User: The target is an MmcQ/YjbR family DNA-binding protein from Alphaproteobacteria.

Target sequence: MIKPEKLRAEALKLPHALERPHFDWASFRVDAQKGKIFATLPPHHEFSNVFLTPDEQRMLCAAEPRIFFPVPNKWGEKGATSIRLAACDLATLRSALVMSWRHAAPVQLHALLPGK

Starting minibinder: MSEELKEKIKKALVRAMSKYAQGLANFIMALKEKGVDEETLKLVYKYGKKQQKPFIDFAEEVGIEEDEEVKAVFKM

All structures and outcomes here are computed predictions, untested by experiment.

The first round is Q52Y, in the binder's second helix, where glutamine only grazes target N73. What happens?

Expert: The model rates this variant less likely to bind and cannot place it reliably on the target. The ring may be too bulky here, though there are no contacts to confirm that. The starting design remains the current lead.

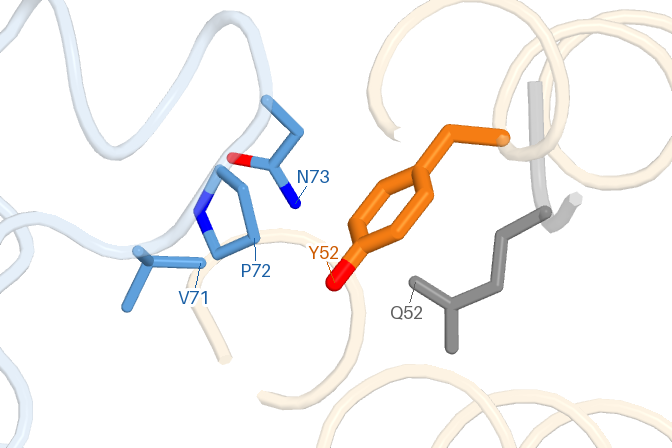
Q52Y near target V71, P72 and N73, with the old side chain gray, the new one orange and target residues blue. Throughout, dashed lines are the polar contacts of just the one model drawn; the text goes by what most predictions agree on, which may be fewer bonds.

User: What about K75T, in helix 3? The lysine rests against target F51 and W75, and its backbone hydrogen-bonds to target N49.

Expert: Binding becomes far more likely by the model, and this is now the current lead. T75 keeps those contacts and adds a backbone hydrogen bond to target T40, while some helix 1 contacts shift or disappear. A short, uncharged side chain probably lets the binder's tail settle closer to the target's strands.

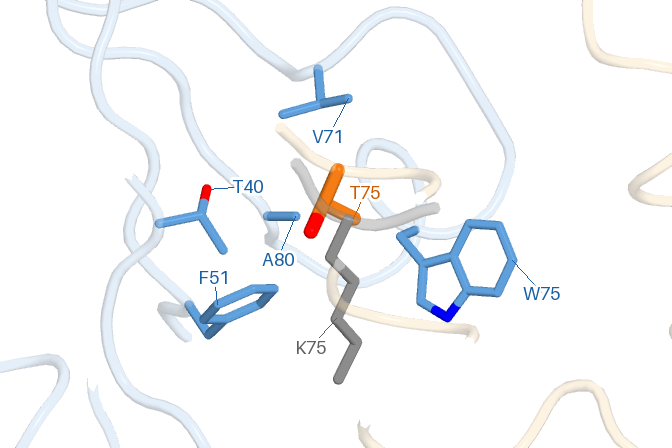
K75T among target T40, F51, V71, W75 and A80.

User: Next door, binder F74 lies against target W75, with a backbone hydrogen bond to target N73. How does F74N fare?

Expert: It is predicted to be less likely to bind. The asparagine keeps both partners, but binder I56 and T75 lose touch with target W75. The phenyl ring may organize a nonpolar cluster around that tryptophan.

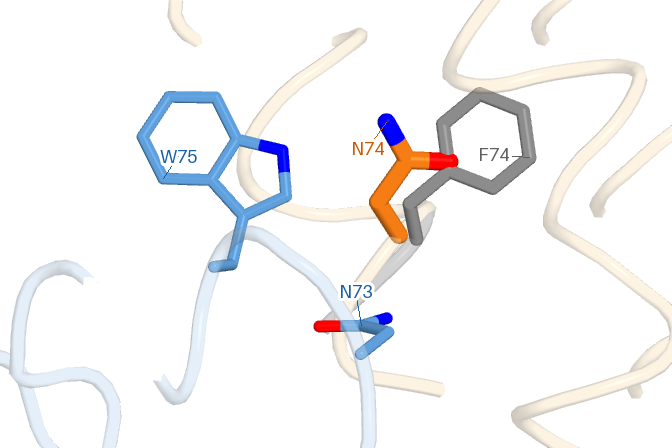
F74N beside target N73 and W75.

User: Also in helix 3, E69 forms a salt bridge with target R20. What does E69I do?

Expert: The model finds it far less likely to bind, with no dependable placement. Isoleucine cannot pair with arginine, which suggests that the charge pair helps anchor this helix.

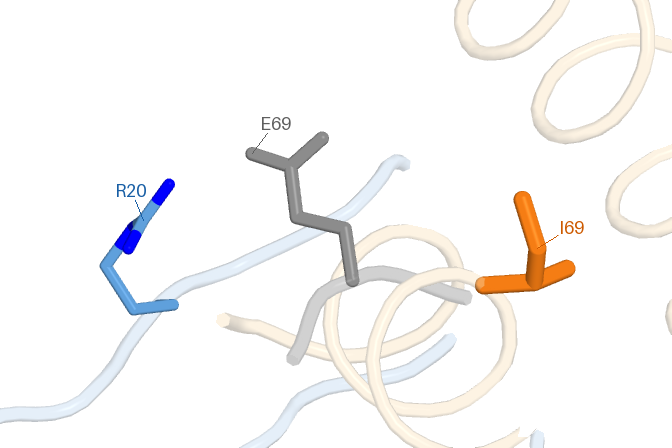
E69I near target R20, with the variant laid onto the earlier design's pose.

User: K42M and K53D come together in helix 2. K42 touches target F47 and F69, while K53 has no lasting partner. What is the result?

Expert: The pair makes predicted binding far more likely and joins K75T in the current lead. M42 sits against target F69, while D53 meets target N73 and K74 and hydrogen-bonds to the K74 backbone. Binder K50, Q52 and D57 gain contacts with target P72, N73 and K74 respectively, although helix 1 loses some. Methionine plausibly suits the aromatic patch, and aspartate the positively charged start of a target helix, but this round cannot divide the credit.

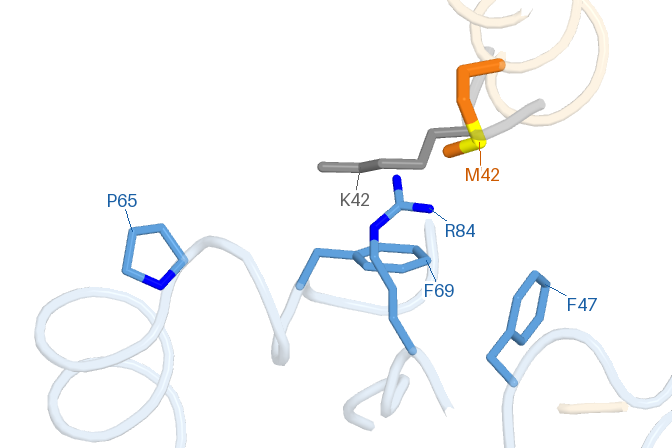
K42M with target F47, P65, F69 and R84.

User: In the same helix, K49 leans on target P72. What about K49D?

Expert: By the model, the design is less likely to bind. D49 still touches that proline, so the contacts do not explain the drop.

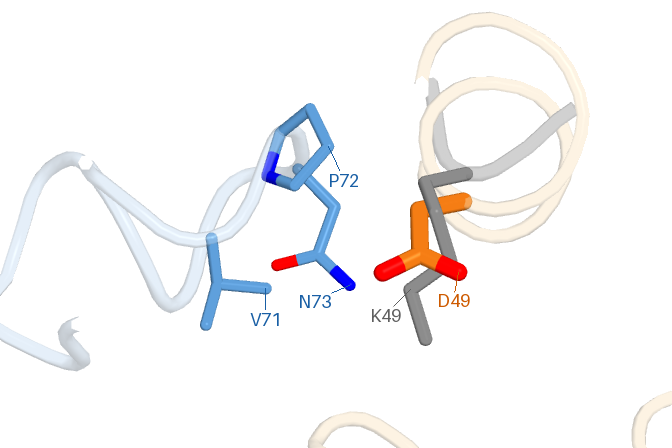
K49D beside target V71, P72 and N73.

User: This round combines Y45M in helix 2 with F74L. Y45 covers target F47, F69 and P72, and F74 still meets target N73 and W75. How do they do?

Expert: Together they leave binding less likely in the prediction. M45 no longer reaches target F47, whereas L74 keeps its partners. Binder T75 also loses its backbone bond to target T40. Rings may fit these surfaces better, but either edit could be responsible.

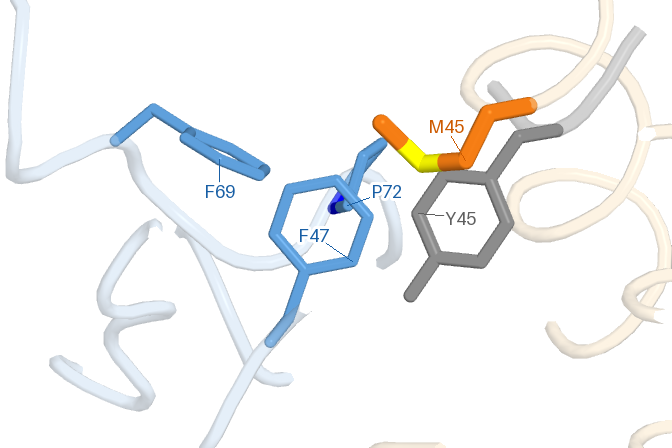
Y45M against target F47, F69 and P72.

User: I56, in helix 2, nestles against target N73, K74 and W75. What follows from I56A?

Expert: The variant is modelled as less likely to bind. Alanine reaches only target K74, so it is probably too small to fill the space beside the tryptophan.

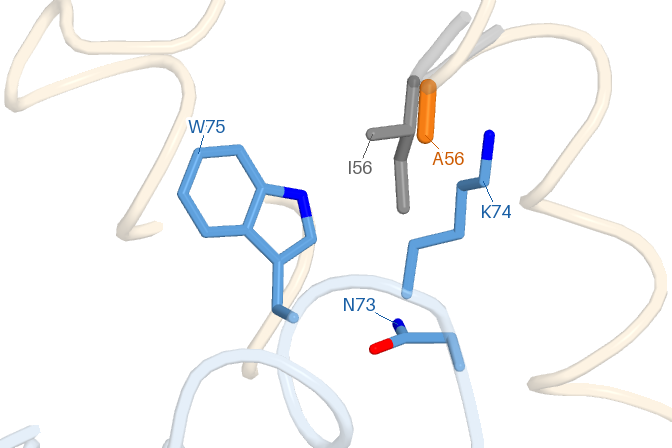
I56A facing target N73, K74 and W75.

User: What about D57S with E65L? D57, in helix 2, has a salt bridge to target K74, and E65, in a loop, just brushes target W75 and K78.

Expert: The predicted chance of binding is about the same, so neither is carried forward. S57 hydrogen-bonds to target K74, and L65 settles against target W75 and K78. Both edits could be neutral, or their effects could cancel.

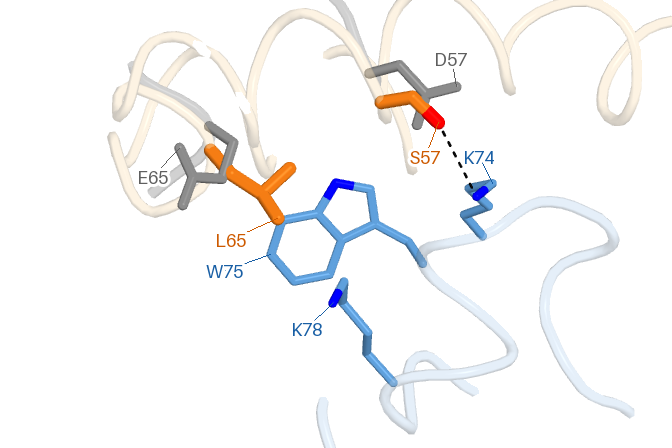
E65L and D57S around target K74, W75 and K78.

User: In helix 1, A25 makes only glancing contact with target H44. Does A25R change anything?

Expert: The model sees it as about equally likely to bind. R25 forms a salt bridge with target D24 and touches target P43 and H44, but binder T75 loses contacts with target T40 and W75. Gains on one side may be offset on the other.

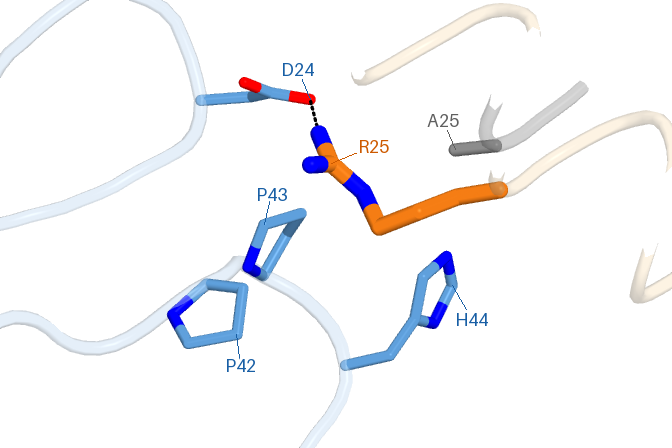
A25R near target D24, P42, P43 and H44.

User: The binder's C-terminal M76 rests on target W25. How does M76Q compare?

Expert: Its modelled likelihood of binding is essentially unchanged. Glutamine stays against the tryptophan and adds a hydrogen bond to it, perhaps making up for being less hydrophobic.

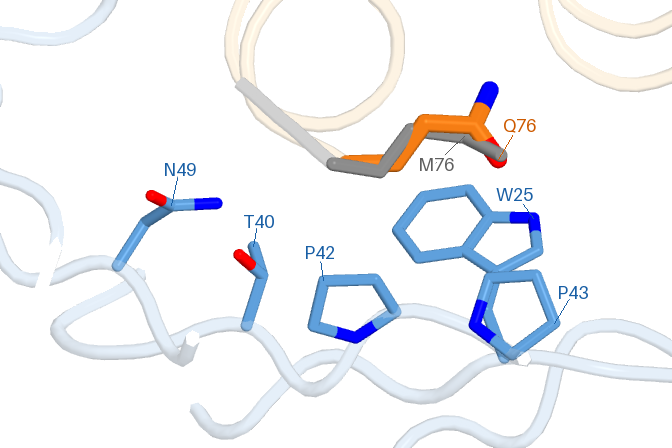
M76Q with target W25, T40, P42, P43 and N49.

User: Binder D53 contacts target N73 and K74, including that backbone hydrogen bond. What happens with D53Q?

Expert: Binding is less likely, according to the model. Q53 keeps the hydrogen bond but not the close fit, and binder I56 and F74 come away from target W75. Aspartate's shorter reach, its charge or both seem to matter.

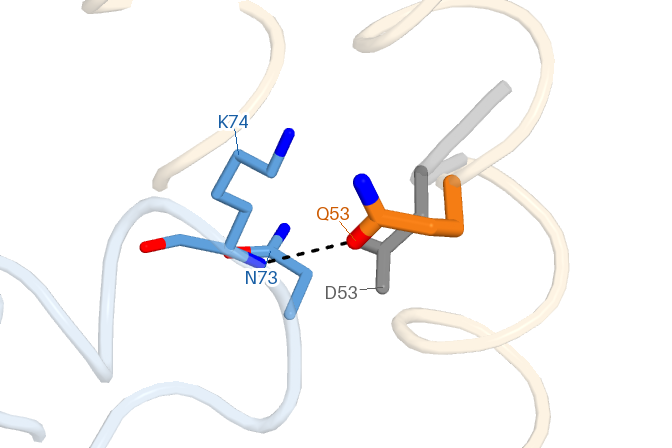
D53Q beside target N73 and K74.

User: K46, in helix 2, touches target P72. What does reversing its charge with K46E do?

Expert: The prediction leaves it about as likely to bind as the current lead. E46 touches the same proline, suggesting that this contact depends on the side chain's carbon stem more than its charge.

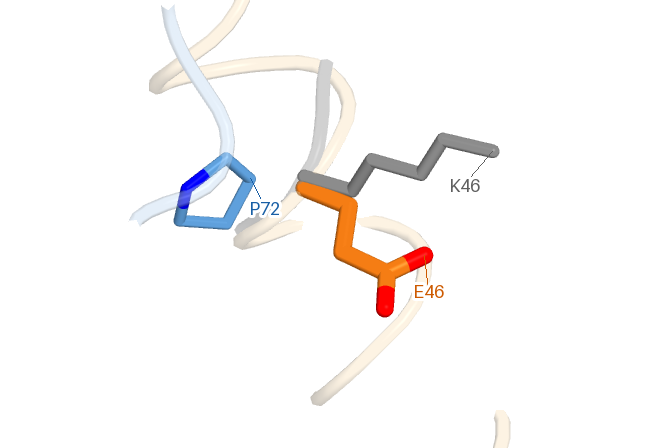
K46E next to target P72.

User: Farther along that helix, E60 has a salt bridge with target K78. And E60N?

Expert: There is no real change in how likely the model finds binding. N60 has no persistent partner, so this bridge appears dispensable, perhaps because water competes for it.

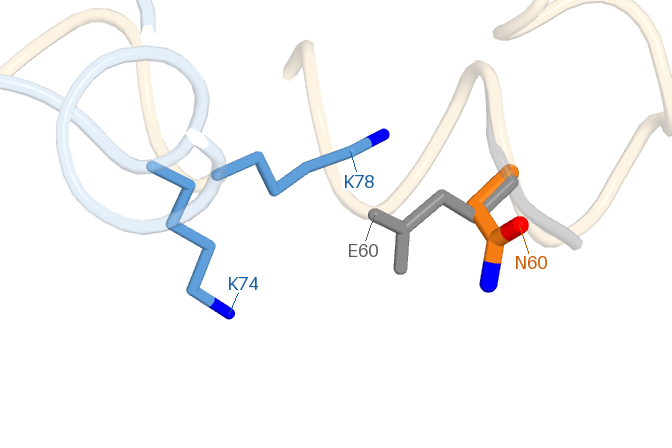
E60N near target K74 and K78.

User: How about D53F, replacing the aspartate that sits against target N73 and K74?

Expert: That design is far less likely to bind, by the model. F53 touches only target N73, and the bond to the target K74 backbone is gone. Binder K50 and Q52 also lose their hydrogen bonds to target P72 and N73. Glutamine can at least accept a hydrogen bond from the backbone, which may explain why the bulky, nonpolar ring costs more.

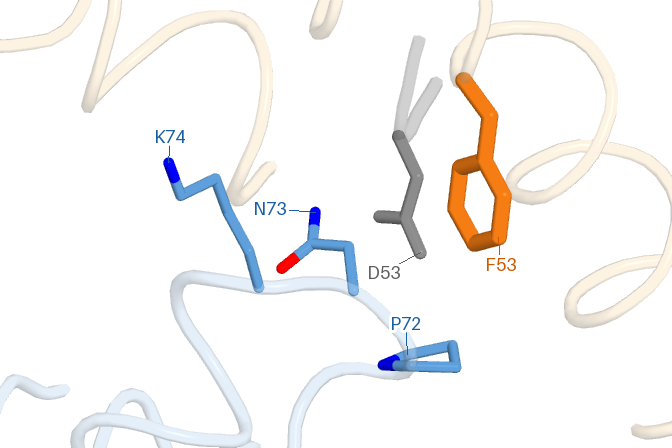
D53F with target P72, N73 and K74.

User: A72, in helix 3, lies against target W25. What comes of A72V?

Expert: Predicted binding is about as likely as before. Valine contacts target H22 instead, while binder E68 trades target K36 and I37 for salt bridges with target R20 and R29. The region seems able to accommodate a slightly larger residue.

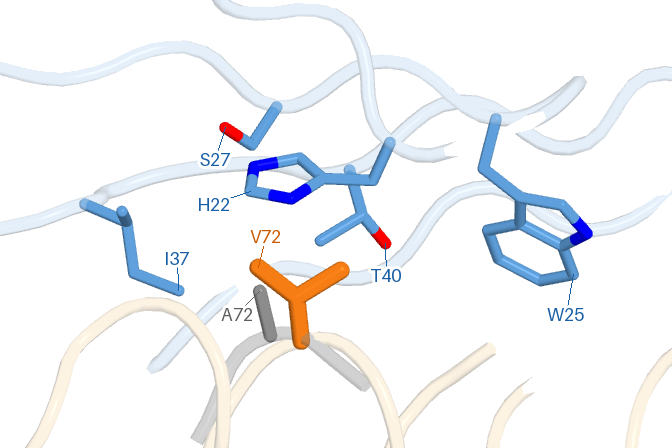
A72V among target H22, W25, S27, I37 and T40.

User: F74 still touches target N73 and W75. What does F74N do with M42 and D53 in place?

Expert: Again the model judges binding less likely. The asparagine keeps both partners, but binder T75 rearranges and loses target W75, as it does in the earlier round. That supports the idea that the ring helps position its neighbor.

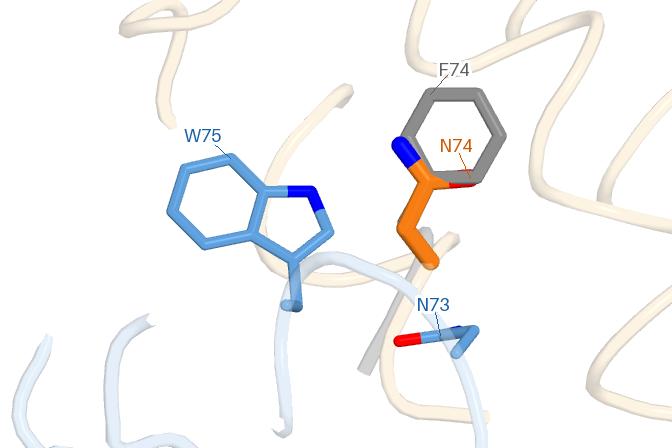
F74N alongside target N73 and W75.

User: And E65L alone, where the loop glutamate only skims target W75 and K78?

Expert: It comes out about equally likely to bind in the model, so the current lead stays. L65 rests on target W75, apparently for little benefit. This also suggests that D57S is roughly neutral in the earlier pair.

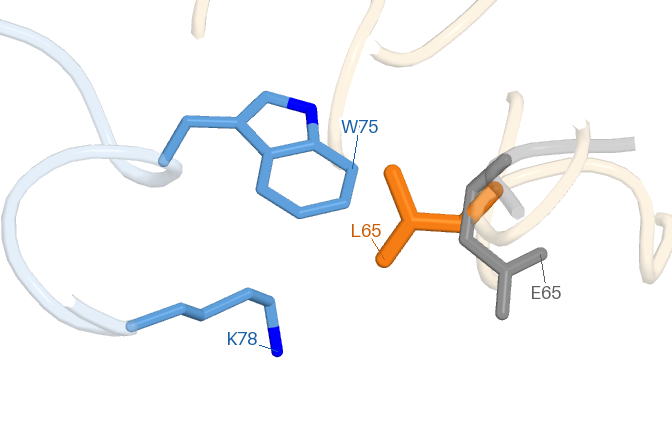
E65L beside target W75 and K78.

User: Which design ranks best overall, and what does this target want from a binder?

Expert: The best carries K42M, K53D and K75T. The model places it confidently and rates it far more likely to bind than the start.

Final sequence: MSEELKEKIKKALVRAMSKYAQGLANFIMALKEKGVDEETLMLVYKYGKKQQDPFIDFAEEVGIEEDEEVKAVFTM

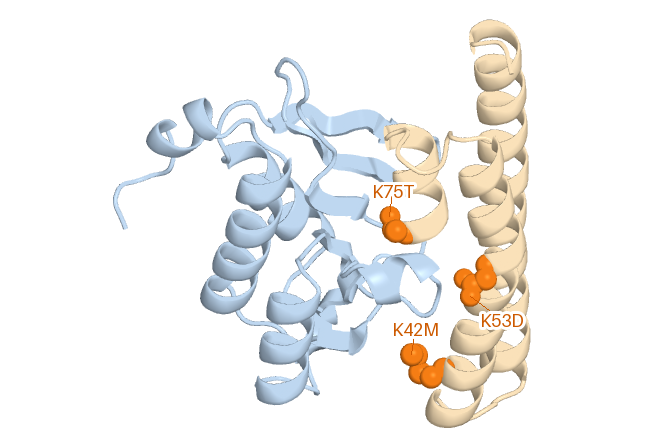
The whole final complex, with the target pale blue, the binder pale orange and side chains that differ from the start as orange spheres.

The predictions favor a binder whose second and third helices close around the target's P72 to W75 stretch. In helix 2, they prefer aspartate at 53 to meet the target K74 backbone, a sizable hydrophobic residue at 56, and lysine over aspartate at 49. Binder M42 and Y45 cover the aromatic patch around target F69, though neither is assessed alone. In helix 3, they favor glutamate at 69 opposite target R20, phenylalanine at 74 against target W75, and compact, neutral threonine at 75.

Binder positions 25, 46, 60, 65, 72 and 76, and probably 57, tolerate the edits tried, and extra contacts there do not by themselves improve predicted binding. The predictions argue against aromatic bulk at binder 52 or 53, glutamine at 53, shrinking 56, removing the charge at 69, a small polar residue at 74, and lysine at 75.